# Antibody design against a Thermoprotei lipoate–protein ligase

The target is lipoate–protein ligase from Thermoprotei, possibly a single domain of it: MIEVIKFYKEPKGKYVEIIAKADESCTIKEFLVNGDFFMIPPEAIDQLEDTLKGLRIVNVDELMDRVSKLLANTRVIGLGKNKLIELIRDVLSDIKSKCREHLK

The starting antibody Fv, numbered sequentially along each chain: VH: QVQLVESGGGVVQPGRSLRLSCASSGFTYRSKEIHWVRQPPGKGLEWVAFIVPGYDLTYYSDSVKGRFTISRDNSKNTVYLQMNSLRAEDTALYYCARNYRPKGGGSILLYWGQGTLVTVSS VL: EIVLTQSPSSLSASVQDRVTITCRASQVIDFELAWFQQKPGKAPKLLIYAADQLQSGVPSRFRGSGSGTDFTLTISSLQPEDFATYYCQQNYSKPYTFGGGTKVDIK

Structure prediction before any mutation:
Amino acid sequence: MIEVIKFYKEPKGKYVEIIAKADESCTIKEFLVNGDFFMIPPEAIDQLEDTLKGLRIVNVDELMDRVSKLLANTRVIGLGKNKLIELIRDVLSDIKSKCREHLK
Amino acid sequence: QVQLVESGGGVVQPGRSLRLSCASSGFTYRSKEIHWVRQPPGKGLEWVAFIVPGYDLTYYSDSVKGRFTISRDNSKNTVYLQMNSLRAEDTALYYCARNYRPKGGGSILLYWGQGTLVTVSS
Amino acid sequence: EIVLTQSPSSLSASVQDRVTITCRASQVIDFELAWFQQKPGKAPKLLIYAADQLQSGVPSRFRGSGSGTDFTLTISSLQPEDFATYYCQQNYSKPYTFGGGTKVDIK
């Protein structure tokens, strides 16, 4: 089981924690987003997590297209939406890198 | 079920020290923050400090910065507030509070203990 | 630190009255304001978060509004159990701060 934890903080005390787990086939088993920010509508955070769960990471850009589409109609309060997208991309890229090493 | 119990309050002289404890249970990955909030008798609420255990992330109000230190013992699920150089204006009921993250994220102080009274007087 | 100024500091009202409490921030805090209710001898209870989001289990007569620097808590039809002190709290930046409180007395 491959695990990536991303913790990001801002000077004003805001933070984001992303915890992601993938299996040996690079399939996302868990994707958890936590932090000092709000998403409106509130269901969007569960939808974000569920959208990625069960997907195999072949092309990070394809996964990020799904994330961007979901967030298009979402307000993100306390954290910039672009920063959240950047952090998610970083996590997915890190998992993909670790999966390539494992598949060797 | 999140439960919070404060202890360690008492009567002390100005300039002395006191350590408060906040024991908690029912943690979830979304509810990691522990905050200290105080209320002087008959007065309003004042945020004191917070910690995110595991990330060494702490902040203090300007009124206590440099005098109070928040720390943790993860093996006991306990957060401590070390209060040094106590002043009369530090007299208050001290609550520990734990954040709750509703759907949609965010940090809100939903879970509160009963408070422990600190009295600083000559 | 961000100063929150509540008004009025106290008020008296009858059951079924509409009650409005204001909170003004010393700087722009976008939507990052919460409202708490506190009854004597009890810990505070969260009512509203993110300026206008009602906490689960809170009666719909409570309503939050505002953004930027000017915020309002409205109780559309005051009930006997609403006797309490109400606090606004900003979570825009650390250190967090509370307003001075508004005491609501029921006649």
């Amino acid at each position: 089981m491959i695990e990536v934890i991303k913790f990001y903080k801002e000077p004003k005390g805001k933070y984001v924690e992303i915890i992601a787990k993938a299996d040996e086939s690079c399939t996302i088993k868990e994707f958890l987003v936590n932090g000092d920010f709000f998403m409106i509508p509130p269901e969007a955070i569960d939808q974000l997590e569920d959208t990625l769960k069960g997907l195999r990471i072949v092309n990070v850009d394809e996964l990020m297209d799904r994330v961007s589409k979901l967030l298009a109609n979402t307000r993100v309060i306390g954290l910039g939406k672009n920063k959240l997208i950047e952090l998610i991309r970083d996590v997915l890229s890190d998992i993909k890198s670790k999966c390539r090493e494992h598949l060797k | 079920q999140v439960q919070l119990v404060e202890s360690g309050g008492g009567v002390v002289q100005p300039g002395r020290s006191l350590r408060l404890s906040c024991a908690s249970s029912g943690f979830t990955y979304r509810s990691k923050e522990i905050h200290w909030v105080r209320q002087p008798p008959g007065k309003g609420l004042e945020w004191v400090a917070f910690i995110v255990p595991g990330y060494d992330l702490t902040y203090y109000s300007d009124s206590v910065k440099g005098r109070f230190t928040i720390s943790r013992d993860n093996s006991k699920n306990t957060v401590y507030l070390q209060m040094n150089s106590l002043r009369a204006e530090d007299t208050a009921l001290y609550y520990c509070a734990r954040n709750y993250r509703p759907k949609g994220g965010g940090s809100i102080l939903l879970y509160w203990g009963q408070g422990t009274l600190v009295t600083v007087s000559s | 630190e961000i100063v929150l100024t509540q008004s009025p500091s106290s008020l008296s009202a009858s059951v079924q009255d509409r009650v409005t409490i204001t909170c003004r921030a010393s700087q722009v805090i976008d939507f990052e304001l919460a409202w708490f209710q506190q009854k004597p001898g009890k810990a505070p209870k969260l009512l509203i978060y993110a300026a206008d989001q009602l906490q689960s289990g809170v009666p719909s007569r409570f309503r939050g509004s505002g953004s930027g620097t000017d915020f309002t808590l409205t109780i559309s039809s005051l009930q006997p159990e609403d006797f309490a002190t109400y606090y606004c709290q900003q979570n825009y930046s650390k250190p967090y701060t509370f307003g001075g409180g508004t005491k609501v007395d029921i006649k």

None of these binders was made or assayed, so all structures and binding effects are predictions.

## Trial 1

Heavy p.Tyr55Gln + heavy p.Ile108Val + light p.Ser93Asp is expected to hurt binding. In CDR-H2, glutamine keeps the contact with target Phe7 and the hydrogen bond to Glu17, but no longer packs against Glu17. The shorter heavy Val108 loses target Phe38. Light Asp93 gains a salt bridge to target Lys14, which may not repay the lost packing.

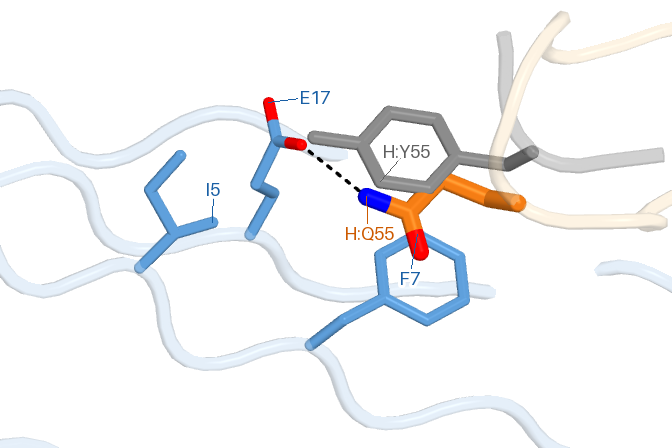
Heavy p.Tyr55Gln near target Phe7 and Glu17, with the old side chain gray, the new one orange and target residues blue. These views use one predicted model apiece and draw its polar contacts as dashes; the text goes by what most predictions agree on, which may be fewer bonds.

## Trial 2

Heavy p.Tyr29Leu + light p.Glu32Arg + light p.Tyr49Lys gives a predicted loss. In CDR-H1, Tyr29 lay against target Leu32 and Asn34 and hydrogen-bonded to Asn34 and Glu49; leucine keeps none of this. Light Arg32 reaches target Phe38, but the charge reversal removes a salt bridge to Lys14. Light Lys49, in the framework, leaves Phe38, and the pose shifts.

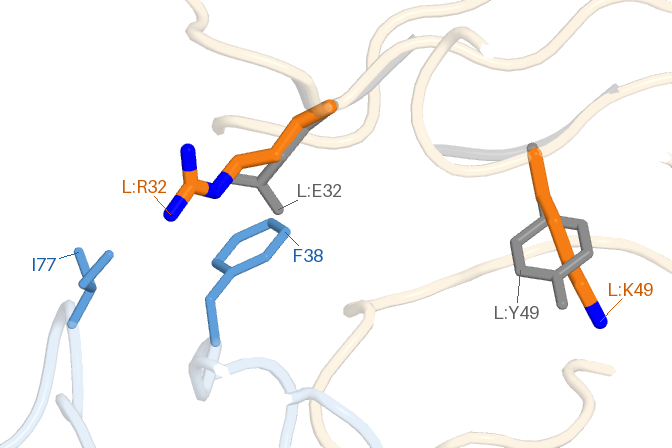
Light p.Glu32Arg + light p.Tyr49Lys near target Phe38 and Ile77, with the old binder overlaid on the new pose.

## Trial 3

The predicted effect of heavy p.Tyr59Asn + heavy p.Gly104Asn + light p.Lys94Gly is negative. Heavy Asn59 and light Gly94 release the target's Pro11–Gly13 stretch, and the salt bridge from light Lys94 to target Asp36 disappears. In CDR-H3, Asn104 still touches target Met39 and Pro42, but without glycine's backbone-to-backbone hydrogen bonds. Losing these anchors may explain why the binder moves.

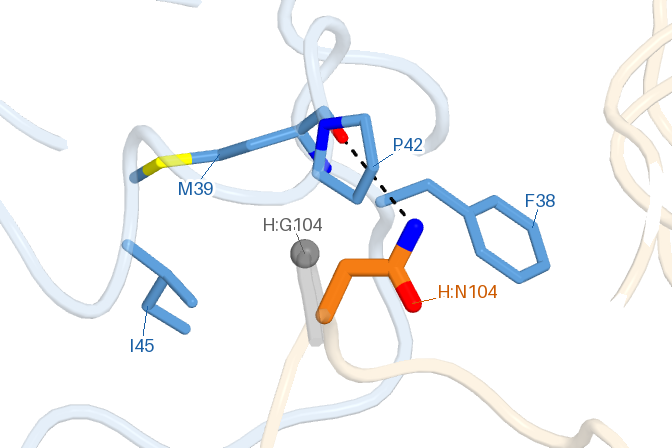
Heavy p.Gly104Asn beside target Met39 and Pro42.

## Trial 4

Heavy p.Leu57Gln + heavy p.Gly105Leu + heavy p.Gly106Trp is predicted to be harmful. Gln57 trades target Tyr15 for Phe7 and Lys9. Leu105 now rests on target Phe38, while Trp106 covers Asn34, Gly35 and Phe37 but forfeits glycine's backbone bond to Phe37. Heavy Tyr29 and Arg101 lose contacts with target Asn34, suggesting that the added bulk displaces existing interactions.

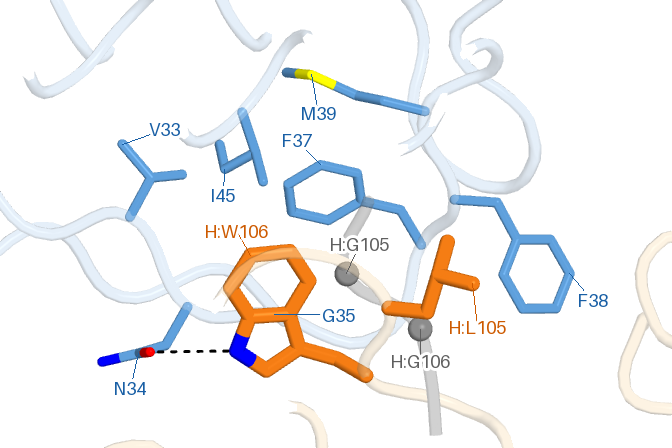
Heavy p.Gly106Trp + heavy p.Gly105Leu against target Asn34, Gly35, Phe37 and Phe38.

## Trial 5

Heavy p.Lys32His + heavy p.Glu33Lys + heavy p.Gly104Val + heavy p.Gly105Leu is expected to hurt. Histidine, shorter and mostly neutral, loses the salt bridge to target Glu17. Lys33 removes a like-charge pairing with target Asp36, but also a hydrogen bond to Tyr15. Val104 and Leu105 add hydrophobic packing, yet the backbone bond to target Pro42 goes and the pose changes.

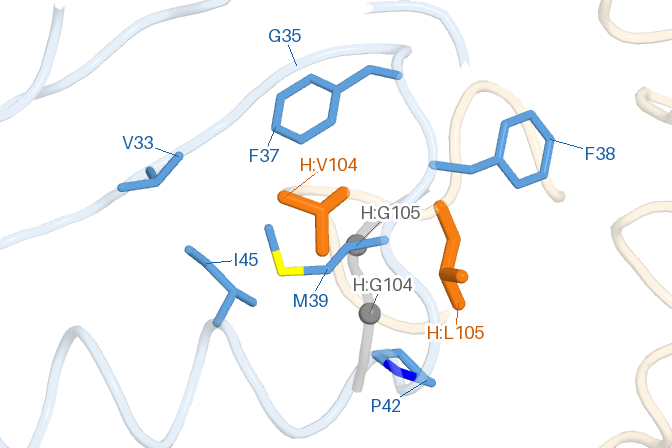
Heavy p.Gly104Val + heavy p.Gly105Leu near target Phe37, Met39, Pro42 and Ile45, with the old binder overlaid on the new pose.

## Trial 6

Heavy p.Leu57Ser + heavy p.Tyr59Lys + heavy p.Gly106Ser brings a predicted loss. Ser57 gives up target Tyr15, and Lys59 only grazes Pro11, where tyrosine bonded to the backbone. Ser106 keeps the backbone bond to target Phe37 and adds one to Gly35, so the weakened CDR-H2 contacts are a plausible cause.

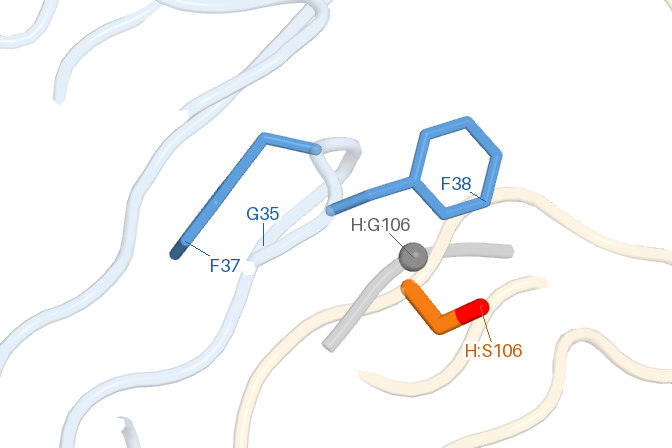
Heavy p.Gly106Ser beside target Gly35 and Phe37.

## Trial 7

Heavy p.Arg101Trp + heavy p.Lys103Ile + heavy p.Gly106Val + light p.Asn91Trp is predicted to be harmless, leaving binding about the same. Heavy Trp101 exchanges a hydrogen bond to target Asn34 for broader packing that takes in Phe37 and Ile45. This may offset the salt bridge to Asp46 and backbone bond to Phe37 lost at heavy 103 and 106. Light Trp91 keeps its backbone bond to target Lys14. The starting sequence remains the best design so far.

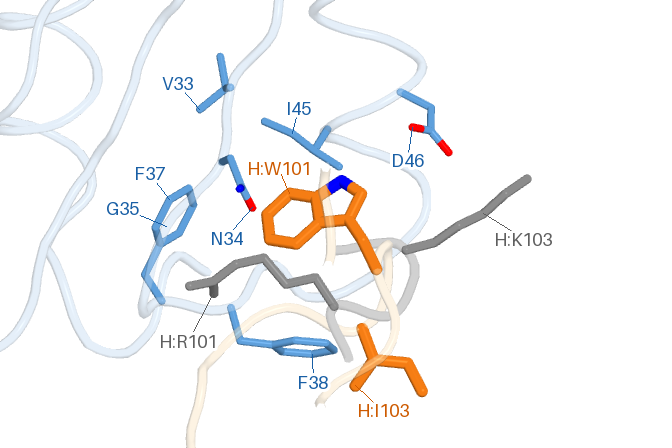
Heavy p.Arg101Trp + heavy p.Lys103Ile near target Asn34, Phe37, Ile45 and Asp46.

## Trial 8

Heavy p.Leu57Ile + light p.Tyr49Asn + light p.Tyr92Asp has a negative predicted effect. Heavy Ile57 moves from target Tyr15 to Phe7 and Lys9, and light Asn49 only brushes Phe38, which the tyrosine ring covered. Light Asp92 gains a backbone bond to target Lys14, but nearby light Lys94 loses its bonds to Lys12 and Gly13.

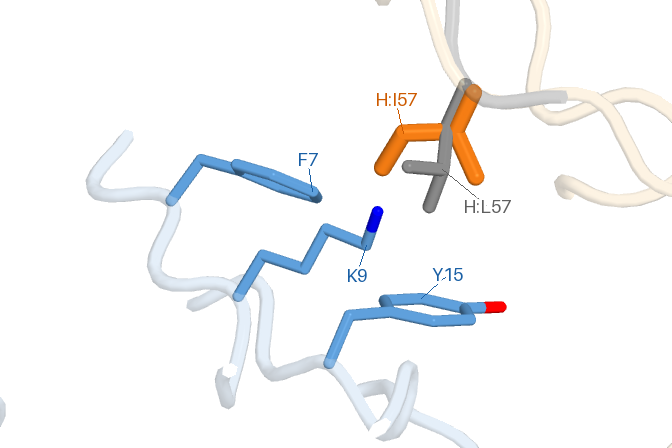
Heavy p.Leu57Ile among target Phe7, Lys9 and Tyr15.

## Trial 9

Heavy p.Tyr55Gly + light p.Glu32Gln + light p.Gln53Val is expected to hurt. Without a side chain, heavy position 55 loses target Phe7 and Glu17. Neutral light Gln32 exchanges the salt bridge to target Lys14 for contact with Phe38, and light Val53 leaves Ile40. The binder resettles, also losing the bridge from heavy Lys32 to target Glu17.

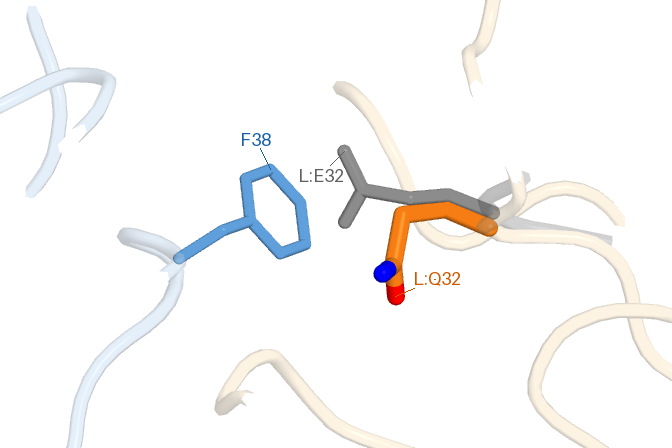
Light p.Glu32Gln beside target Phe38, with the old binder overlaid on the new pose.

## Trial 10

Heavy p.Tyr29Leu + heavy p.Arg101Lys + light p.Ser93Thr is predicted to be harmful. Heavy Leu29 again finds no stable partner. Heavy Lys101 keeps the hydrogen bond to target Asn34 but not the packing, perhaps because it lacks arginine's flat guanidinium group. Light Thr93 swaps packing on target Lys12 for a hydrogen bond to its backbone.

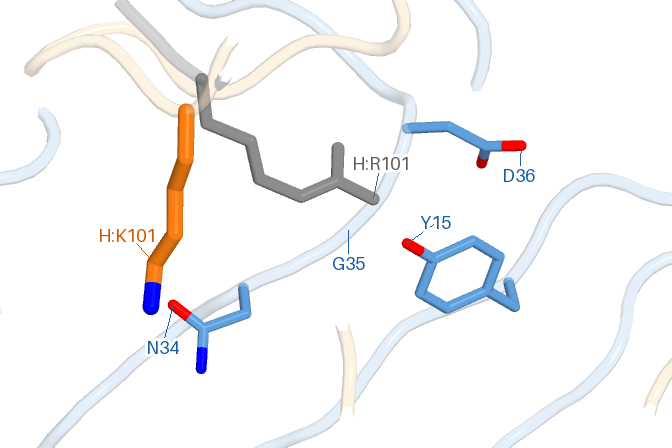
Heavy p.Arg101Lys near target Asn34 and Asp36.

## Trial 11

Heavy p.Lys103Arg + heavy p.Gly105Ile + light p.Asp30Tyr is expected to help. Heavy Arg103 preserves the salt bridge to Asp46 on the target's acidic helix. Heavy Ile105 only skims target Phe37 and Phe38, and light position 30 has no lasting contact before or after. These contacts do not explain the result, though heavy Ser107 gains a hydrogen bond to target Asp36. This becomes the best design so far.

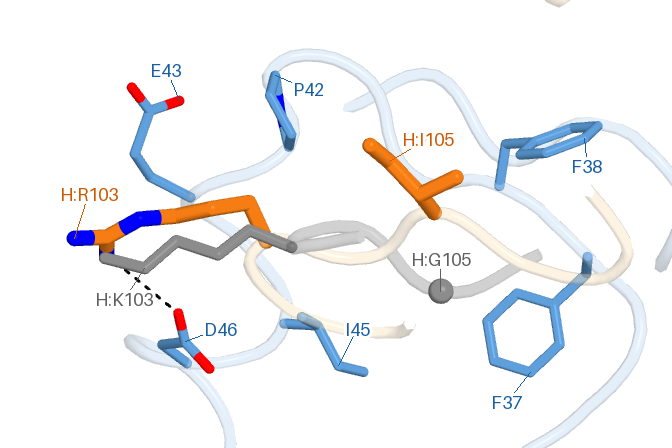
Heavy p.Lys103Arg + heavy p.Gly105Ile near target Phe37, Phe38 and Asp46.

## Trial 12

Heavy p.Tyr55Gln + heavy p.Ile105Gly + light p.Asn91Tyr + light p.Ser93Asp yields a predicted gain. Heavy Gln55 keeps target Phe7 and Glu17, while restored heavy Gly105 and light Asp93 touch the target only lightly. Light Tyr91 loses asparagine's contacts with target Lys14 and Phe38.

The benefit may come from a shifted pose, in which heavy Tyr29 reaches target Lys21 and heavy Glu33 escapes the like charge of target Asp36. Heavy Gln55 and light Asp93 also appeared in trial 1, so context seems to matter. This design is carried forward.

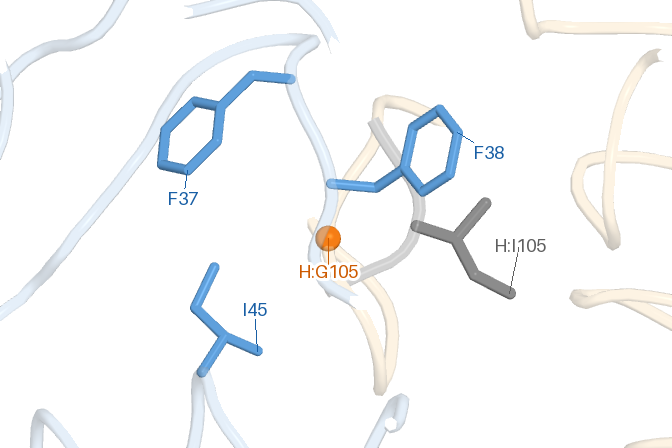
Heavy p.Ile105Gly near target Phe37, Phe38 and Ile45.

## Trial 13

Heavy p.Tyr29Leu + heavy p.Lys32Arg + light p.Phe31Tyr produces a large predicted loss. Heavy Leu29 abandons target Ile19, Lys21, Leu32 and Asn34, and heavy Arg32 fails to keep lysine's salt bridge to Glu17. In CDR-L1, Tyr31 hydrogen-bonds to the backbone of target Met39, but packs against Ile40 instead of Phe38 and Pro42.

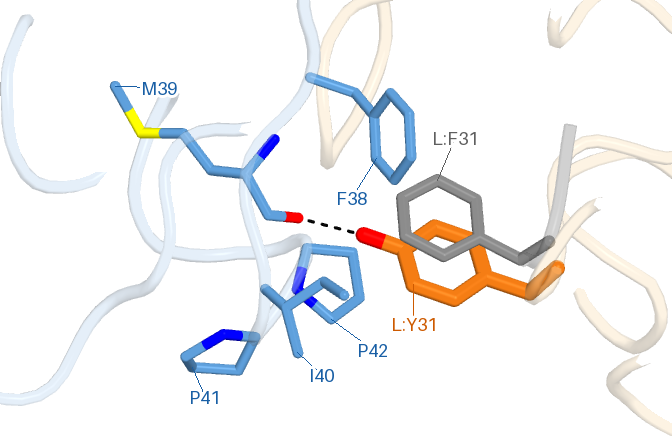
Light p.Phe31Tyr beside target Phe38, Met39, Ile40 and Pro42.

## Trial 14

Heavy p.Lys32Arg + light p.Phe31Tyr + light p.Glu32Met is predicted to be helpful. With heavy Tyr29 present, heavy Arg32 holds the bridge to target Glu17 and adds packing on Ile19 and Asn34. Light Tyr31 keeps target Phe38 and Pro42 while bonding to the Met39 backbone. Light Met32 touches Phe38 as glutamate did, and being nonpolar probably suits the ring better. Light Asp93 also gains a bridge to target Lys14.

The contrast with trial 13 points to heavy Tyr29, although light position 32 differs too. This is now the best design so far.

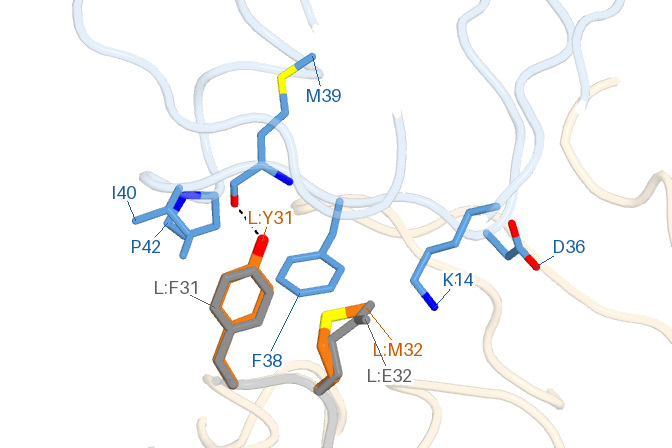
Light p.Phe31Tyr + light p.Glu32Met near target Phe38, Met39 and Pro42.

## Trial 15

Heavy p.Tyr29Leu + heavy p.Tyr100Leu + light p.Tyr92Leu is expected to hurt. Heavy position 100 has no stable target contact either way, and light Leu92 keeps target Lys14 and Phe38. The likeliest cause is heavy Leu29, which loses all of tyrosine's packing and its hydrogen bonds to target Glu3, Lys21 and Asn34.

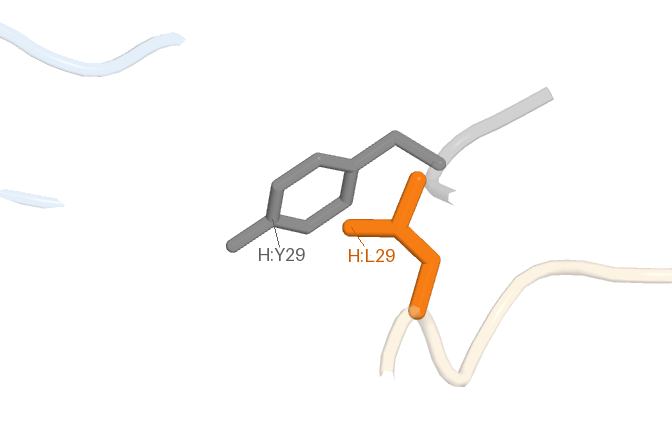
Heavy p.Tyr29Leu, with the old binder overlaid on the new pose and no target residue near enough to draw.

## Trial 16

The predicted effect of heavy p.Gln55Tyr + heavy p.Gly104Val + light p.Tyr92Asn is strongly negative. Heavy Tyr55 regains packing on target Glu17, and light Asn92 keeps Lys14 and Phe38. Heavy Val104 replaces the backbone bond to target Pro42 with packing, perhaps because it cannot adopt glycine's conformation. Elsewhere, heavy Tyr29 loses its hydrogen bonds to target Glu3 and Lys21.

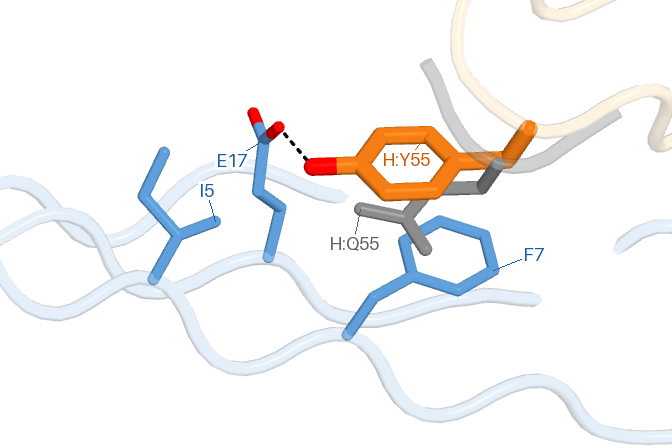
Heavy p.Gln55Tyr beside target Phe7 and Glu17.

## Trial 17

Heavy p.Tyr29Phe + heavy p.Gly105Ser + light p.Tyr31Leu is predicted to be very harmful. Heavy Phe29 retains none of tyrosine's contacts, suggesting that the hydroxyl matters as well as the ring. Light Leu31 loses target Phe38, Met39 and Pro42, while heavy Ser105 stays marginal, as glycine was. Salt bridges from CDR-H1 to target Glu17 and Glu49 also break.

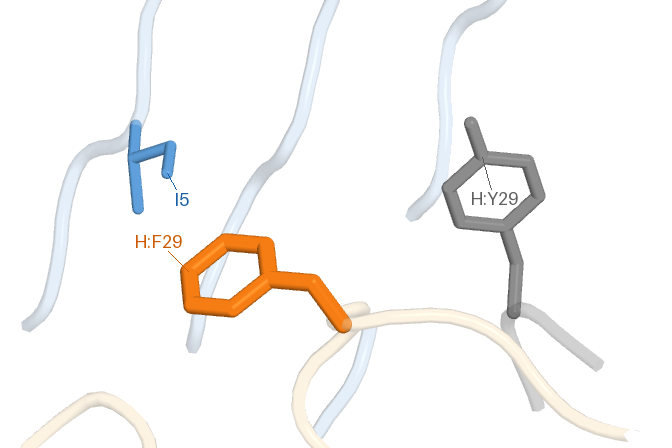
Heavy p.Tyr29Phe near target Ile5, with the old binder overlaid on the new pose.

## Trial 18

Heavy p.Arg32His + heavy p.Gln55Met + light p.Asp93Ser gives a predicted loss. Heavy His32 drops the salt bridge to target Glu17, and heavy Met55 keeps Phe7 but cannot supply glutamine's hydrogen bond to that glutamate. Uncharged light Ser93 gives up the bridge to target Lys14.

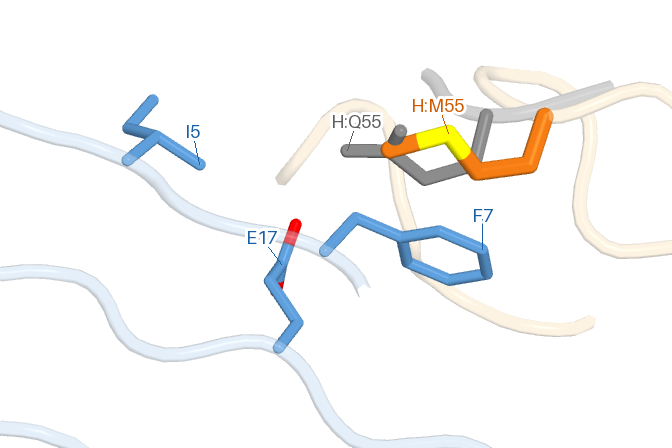
Heavy p.Gln55Met beside target Phe7 and Glu17.

## What the predictions favor

The best design overall comes from trial 14, with a confidently modelled interface and a large predicted gain over the start: VH: QVQLVESGGGVVQPGRSLRLSCASSGFTYRSREIHWVRQPPGKGLEWVAFIVPGQDLTYYSDSVKGRFTISRDNSKNTVYLQMNSLRAEDTALYYCARNYRPRGGGSILLYWGQGTLVTVSS VL: EIVLTQSPSSLSASVQDRVTITCRASQVIYYMLAWFQQKPGKAPKLLIYAADQLQSGVPSRFRGSGSGTDFTLTISSLQPEDFATYYCQQYYDKPYTFGGGTKVDIK

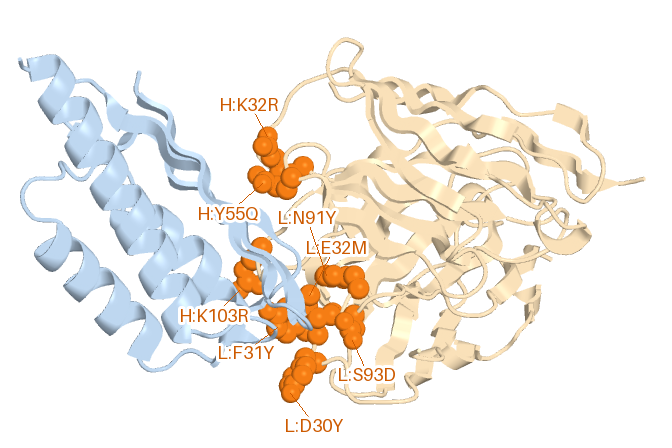
The final complex, with the target pale blue, the binder pale orange and side chains that differ from the start as orange spheres.

Replacements always came in groups, so these preferences are inferences. On the target's strands, the predictions favor tyrosine at heavy 29, combining packing on Ile19 and Leu32 with hydrogen bonds to Glu3 and Lys21. Target Glu17 suits a long positive side chain at heavy 32 and a hydrogen-bond donor at heavy 55. Heavy Leu57 covers target Phe7 and Tyr15.

The target's acidic helix, with Glu43, Asp46 and Glu49, suits arginines at heavy 30, 101 and 103, although a more hydrophobic CDR-H3 is tolerated in trial 7. Heavy Gly104 and Gly106 bond to the target backbone at Pro42 and Phe37. Target Phe38 favors aromatic or nonpolar partners, here light Tyr30, Tyr31, Met32 and Tyr92. Light Asp93 and Lys94 complement target Lys14 and Asp36.

The changes to avoid are those seen only alongside predicted losses, notably replacing heavy Tyr29, Leu57 or Gly104, putting histidine at heavy 32, and stripping the side chain from heavy 55 or light 94.